Fitting a minibinder to a plasmid stabilization protein from Verrucomicrobiae

The site on this plasmid stabilization protein posed a mixed chemical problem. Aromatic and aliphatic side chains, which favor burial, lay beside positively charged ones, which need water or a polar partner. A 93-residue minibinder had to accommodate both. All structures and outcomes described here were computed, not measured in an assay.

Target sequence: MTYEFHPAAEQEYADAAHWYEDQVEGLGGRFAAAIGQAVMSILKEPGRFQHLGDGLRVFRLNRWPYKLYYGYDQGGSHIRIVCVMHQKRQPEYWMERLRR

Starting binder sequence: GESEAERRRRQRRLAREYARLLVEGRRAGDFDAVDRWLLEHEDDDIDDSELVVLKAIVEGFSDEQVERLEAAADGIEDFESARAAIMEIAANQ

Here is the predicted structure of the unmutated complex.
Amino acid sequence: MTYEFHPAAEQEYADAAHWYEDQVEGLGGRFAAAIGQAVMSILKEPGRFQHLGDGLRVFRLNRWPYKLYYGYDQGGSHIRIVCVMHQKRQPEYWMERLRR
Amino acid sequence: GESEAERRRRQRRLAREYARLLVEGRRAGDFDAVDRWLLEHEDDDIDDSELVVLKAIVEGFSDEQVERLEAAADGIEDFESARAAIMEIAANQ
């Protein structure tokens, strides 16, 4: 099982981690660790989390106000993280990332 | 819609609830109730990323700092005043 981040999702993750670290030393590292654990959970059971249709799924972080949206075709071997989204942001801002 | 006075009362209630949950969480060594409160209010006009920051600060409070936060709670009028109280306590160890 392999994975990748969409470049915009990678930037969202980096920006959030940087912001938290600026607020409290070490907090950005805690956020990054939570994202890493979320990715590991997805890789272990990619079909377990809420399905939104067309291979799109969502993982909700329990202790952070963030969601990871990812693409996974059932039976596939690759995960694409398309958004690291603050839970209060509107979904349509990243929906175009699903187009080619 | 919600009047300005109604909004102020709601913000005071929510900020005091959050402060009390932070005190309880630090004393118990368990912030699950704080995390649940944040999920329950994800649709409100609340800056939940800032509240995660405040939680992280209170996680590091001494017992004396927790007592000071508890004593300040009834003076909290909104999330800005809650933040100010927490930051003052953090800076004055």

In the starting model, S49, V52, V53, A56 and I57 of the binder's third helix covered target W19, Y20, Q23, V24, L27, W64 and P65. Binder D32, D35, D48 and E59 formed salt bridges, the first two with target R63 and the others with K88 and R30, respectively. The binder loop between the second and third helices ran past target Q87 and K88. Each candidate carried two swaps and was compared with the working design, the best one so far.

Following D44E/S49D, the complex showed improved predicted binding. Binder loop residue 44 kept its backbone hydrogen bond to target K88. In the third helix, D49 lay against target W19 and Y20 and hydrogen-bonded to Y20 and H86, as serine had. A carboxylate may have accepted those bonds more strongly, but the nearly unchanged contacts did not show which swap helped. Both entered the working design.

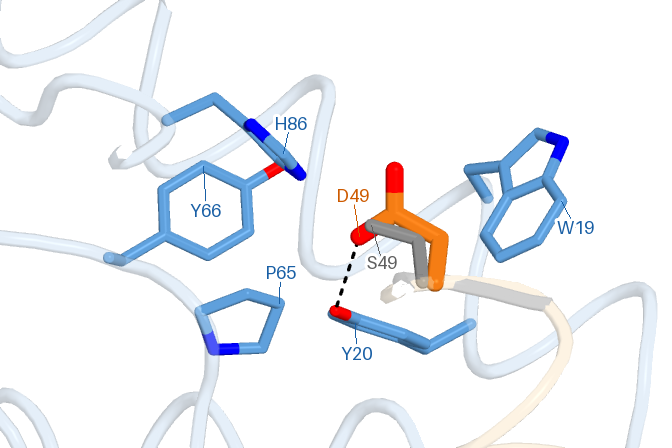
S49D beside target W19, Y20 and H86, with the old side chain in gray, the new one in orange and target residues in blue. The close-ups each come from a single predicted structure, whose polar contacts are dashed; only those that persist from model to model count as bonds in the text.

Bearing L38F/E42Q, the binder was predicted to bind more strongly. L38, in its second helix, had made no lasting contact, whereas F38 reached target R63, W64 and P65, a surface suited to a flat ring. Binder residue 42 traded a salt bridge with target R60 for a hydrogen bond to Q87, and binder L39 settled against target N62. The added burial was a plausible source of the gain, though neither swap was tested alone. Both were carried forward.

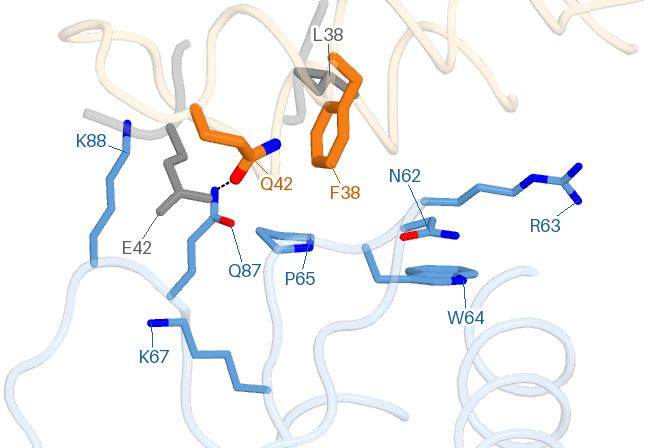
L38F and E42Q near target R63, W64, P65 and Q87.

The D35S/A56H variant engaged the target far less strongly than the working design in the prediction. In the binder's second helix, serine gave up the aspartate's salt bridge and scarcely reached target R63. In the third, H56 kept alanine's contacts with target V24 and L27 and added a hydrogen bond to R30. The lost charge pair, a bulky polar ring on a nonpolar patch, or both could have been responsible. The candidate was discarded.

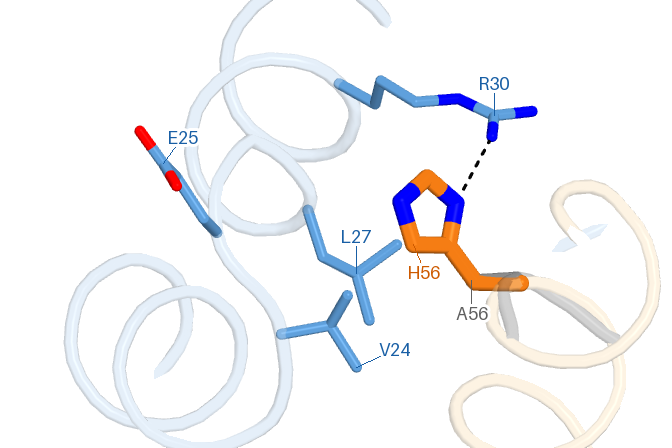
A56H beside target V24, L27 and R30.

With F38L/L39E, predicted binding deteriorated sharply. Binder L38 lost the ring's hold on target R63, W64 and P65, and E39 no longer rested on target N62. The second helix thus shed two neighboring packing contacts, which probably explained the decline. Neither swap was kept.

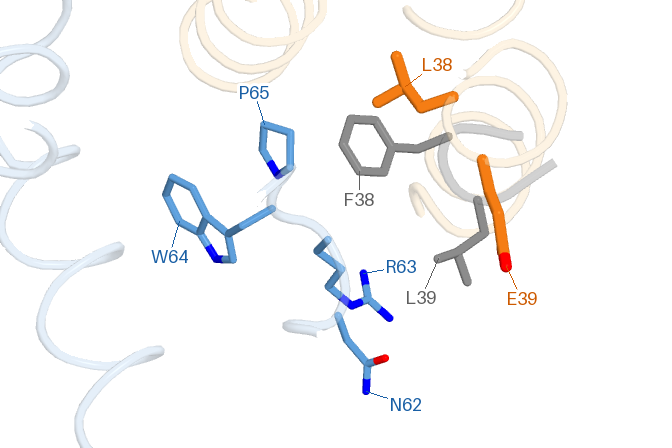
F38L and L39E near target N62, R63, W64 and P65.

Following Q42D/I46E, the modelled complex showed greatly impaired binding. Binder D42 exchanged the hydrogen bond to target Q87 for a salt bridge with R60, while E46 preserved the backbone bond to K88. Binder F38 also slipped off target R63. Two more carboxylates in an already acidic loop may have repelled their neighbors and shifted it. The working design stood.

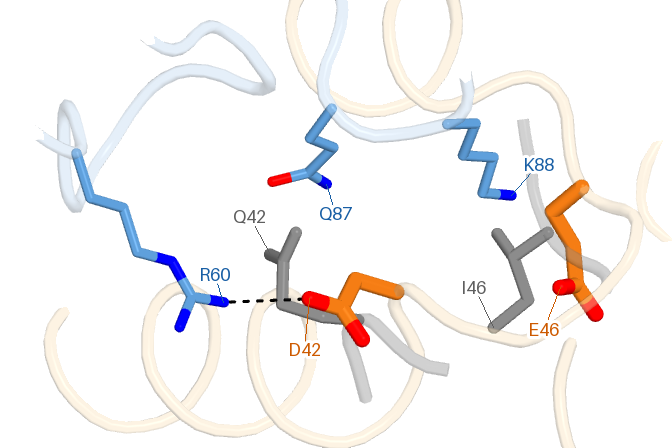
Q42D and I46E near target R60, Q87 and K88.

Bearing D32E/V52L, the binder was expected to bind much less strongly. E32, in its second helix, only grazed target R63, where D32 had by now no stable contact. V52 had nestled among target Y20, L27 and W64; the longer leucine kept Y20 and W64 but touched P65 instead of L27. This suggested a poorer fit in the hydrophobic center, and the pair was rejected.

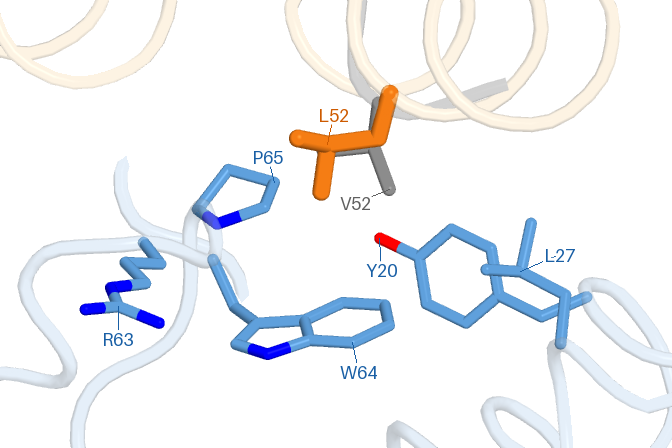
V52L among target Y20, L27, W64 and P65.

The D32N/D48S variant was predicted to engage the target about as strongly as the working design. Binder N32 hardly met target R63. At the start of the third helix, S48 stayed against target P65 but lost the hydrogen bond to Q87 and the salt bridge with K88. Those polar links apparently added little, perhaps because water competed for them. With no gain, the swaps were not retained.

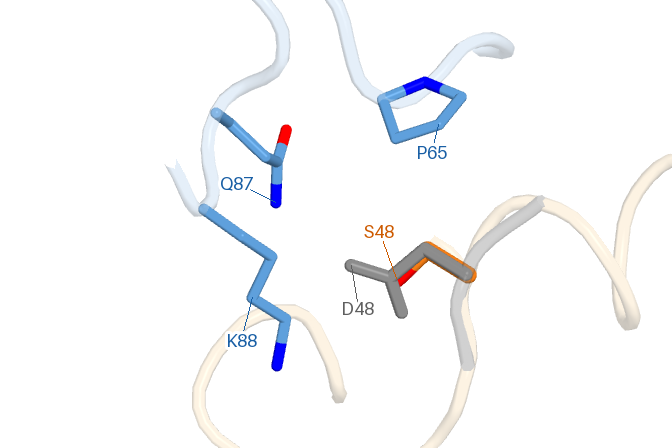
D48S near target P65, Q87 and K88.

For L39T/Q42S, computed binding remained essentially unchanged. Binder T39 left target N62, and S42 merely brushed Q87 and K88 without the glutamine's hydrogen bond. Both contacts therefore seemed dispensable, which pointed to the missing ring or the added charge as the trouble in F38L/L39E. The working design stayed as it was.

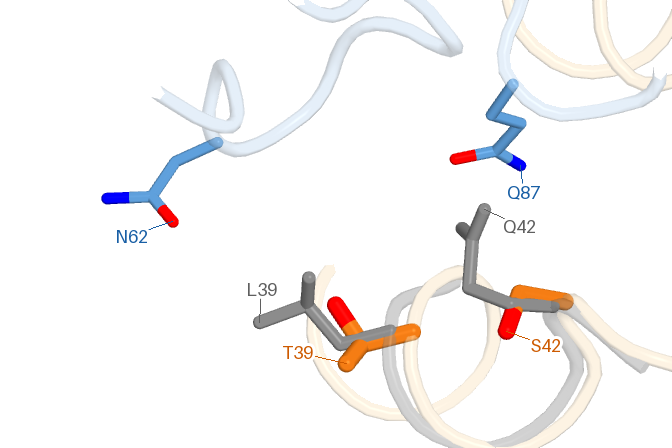
L39T and Q42S near target N62 and Q87.

Following D32Q/D48N, the complex showed about the same predicted binding. Binder residue 32 stayed clear of the target, and N48, like serine, kept only the contact with target P65. Charge again appeared optional at both positions, and the tolerance at 32 made V52L the likelier cause of the D32E/V52L loss. Neither swap was adopted.

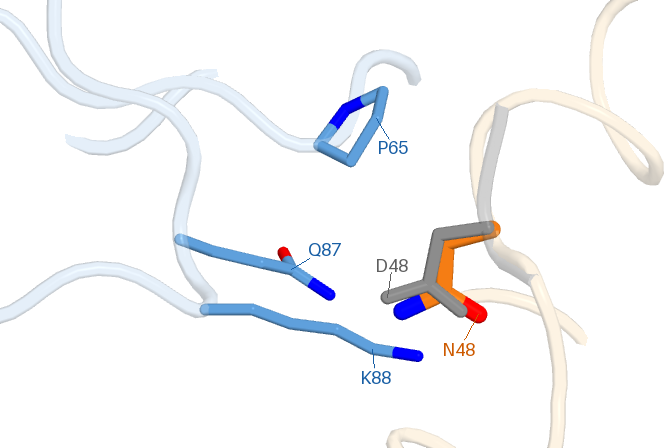
D48N near target P65, Q87 and K88.

Bearing E44D/A56V, the binder bound far less strongly in the model. Binder D44 lost the backbone hydrogen bond to target K88, although aspartate had made it in the starting design. V56 touched target L27 but no longer V24. A branched side chain may have held the helix away from a surface that alanine approached closely, but the loop change could also have contributed. The candidate was dropped.

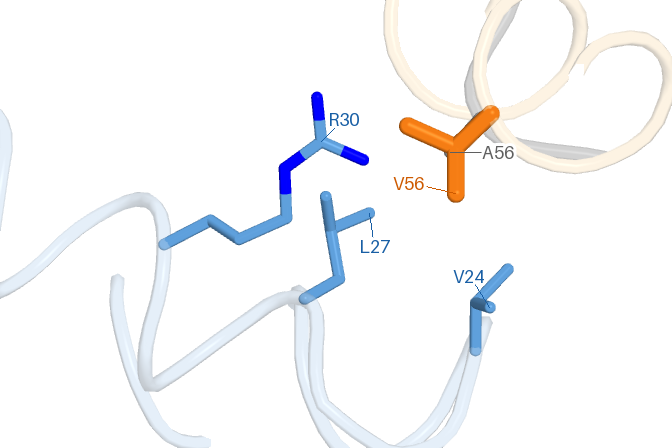
A56V beside target V24 and L27.

The F38Y/Q42M variant was predicted to engage the target less strongly than the working design. Binder Y38 hydrogen-bonded to target Q87 instead of lying on R63, W64 and P65, and M42 made only glancing contact with Q87 and K88. The hydroxyl's need for a polar partner may have drawn the ring from its seat. Both swaps were set aside.

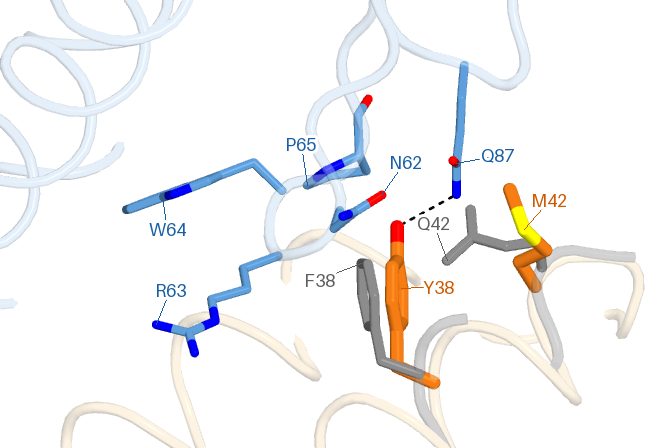
F38Y and Q42M near target R63, W64, P65 and Q87.

With Q42N/V53A, predicted binding fell steeply. The shorter N42 lost the hydrogen bond to target Q87. A53, in the binder's third helix, still touched target W19 and Q23, but with less nonpolar bulk, and binder F38 and L39 came away from target R63, W64 and N62. Since the Q87 bond had been expendable before, thinner packing at 53 was the more plausible cause. The pair was not kept.

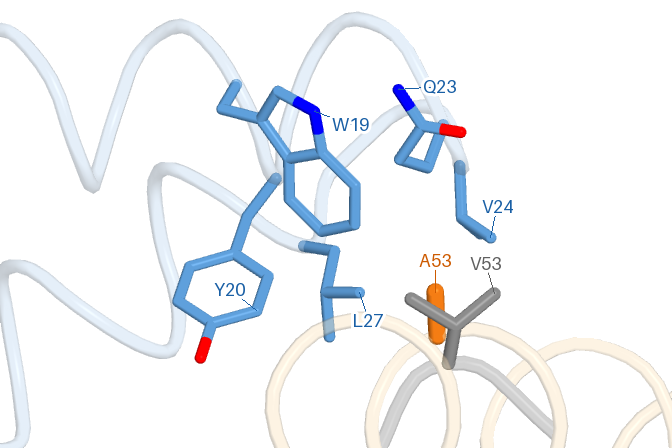
V53A beside target W19 and Q23.

Following F38L/Q42W, the modelled complex showed impaired binding. Binder L38 again failed to reach the target, while W42 lay against target P65 and Q87. An aromatic ring supplied from the loop apparently could not replace the one on the second helix, and the working design was unchanged.

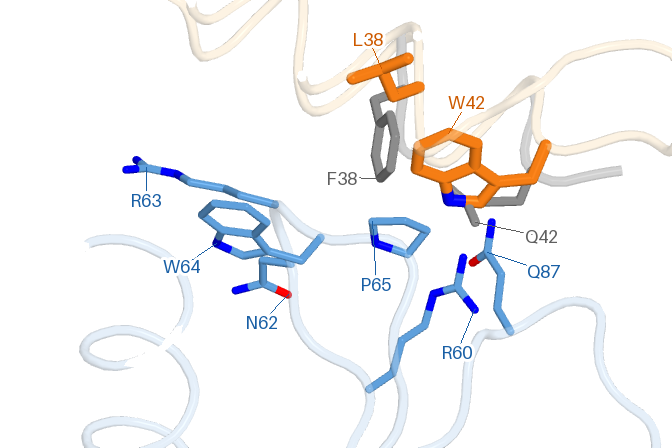
F38L and Q42W near target R63, W64, P65 and Q87.

Bearing D35R/F38H, the binder was predicted to bind much less strongly. Binder R35 still touched target R63, but now set one positive charge beside another in place of a salt bridge. The smaller, more polar H38 made none of phenylalanine's contacts. Repulsion and lost burial probably both counted, and the candidate was rejected.

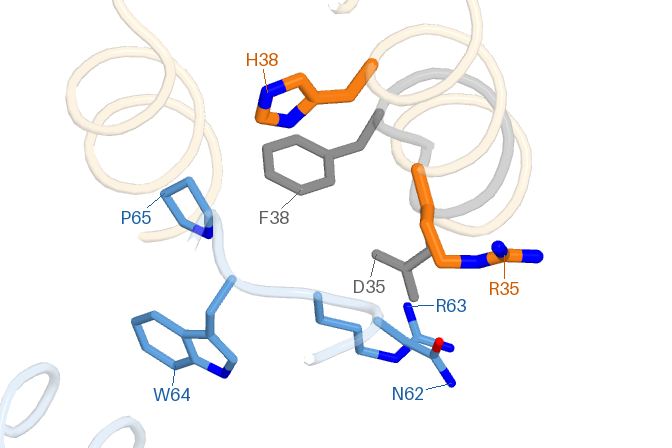
D35R and F38H near target R63, W64 and P65.

The F38L/I57A variant engaged the target less strongly than the working design in the calculation. Binder L38 once more left the patch around target W64 uncovered, and A57, in the third helix, nearly lost the contact isoleucine had made with target V24. Since every candidate reverting to L38 had declined, the cost of trimming residue 57 was uncertain. Neither swap was carried forward.

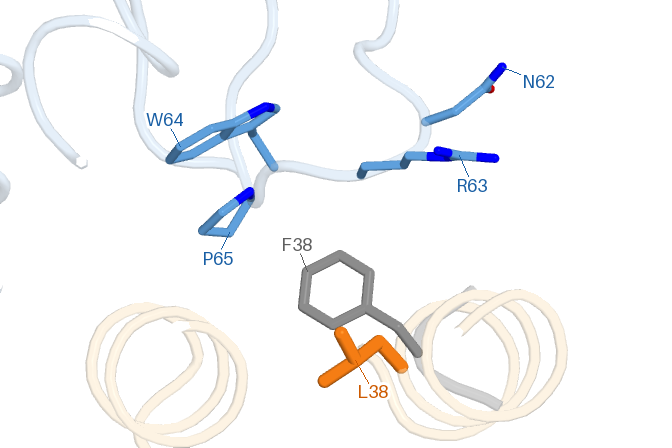
F38L near target R63, W64 and P65.

For I46W/E59Q, predicted binding deteriorated greatly. Binder W46 kept the backbone hydrogen bond to target K88, and Q59, in the third helix, reduced the salt bridge with target R30 to a hydrogen bond. Binder F38 lost target R63 and W64, and binder V52 lost L27. The bulky indole may have disturbed the loop and nearby packing, although the lost charge could also have mattered. The pair was discarded.

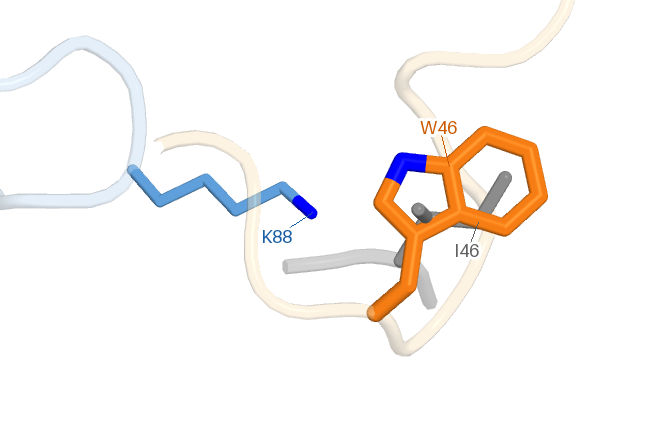
I46W beside target K88.

The best design overall therefore carried L38F/E42Q/D44E/S49D. It had a confidently modelled interface and far better predicted binding than the start.

Final binder sequence: GESEAERRRRQRRLAREYARLLVEGRRAGDFDAVDRWFLEHQDEDIDDDELVVLKAIVEGFSDEQVERLEAAADGIEDFESARAAIMEIAANQ

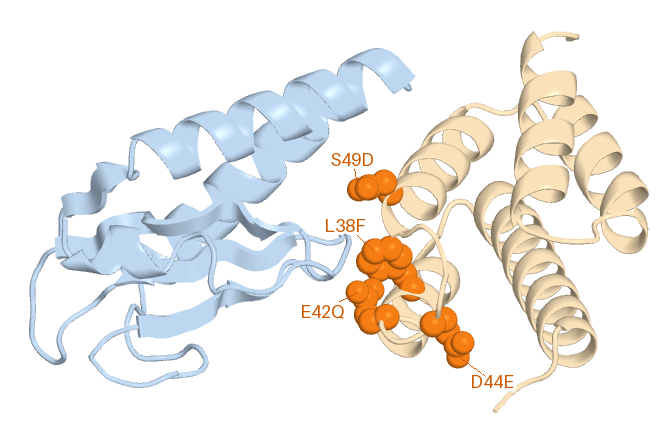
The final complex, with the target in pale blue, the binder in pale orange and the side chains that differ from the start as orange spheres.

Although paired swaps left individual contributions uncertain, the predictions favored closely fitted nonpolar packing. Phenylalanine at binder position 38 covered target R63, W64 and P65 as leucine, tyrosine and histidine did not. Valines at 52 and 53 and a small alanine at 56 suited the surface formed by target W19, Y20, Q23, V24, L27 and W64, with I57 resting on V24.

Around this center, the favored binder placed D35 against target R63, D49 against Y20 and H86, and E59 against R30, while the backbone of E44 and I46 held K88. Binder positions 32 and 48 tolerated neutral polar side chains, and 39 and 42 accepted threonine and serine together. The predictions argued against enlarging 52 or 56, shrinking 53, replacing I46 with an acidic or bulky residue, and putting positive charge at 35. A new hydrogen bond or salt bridge was not, by itself, a sign of a better design.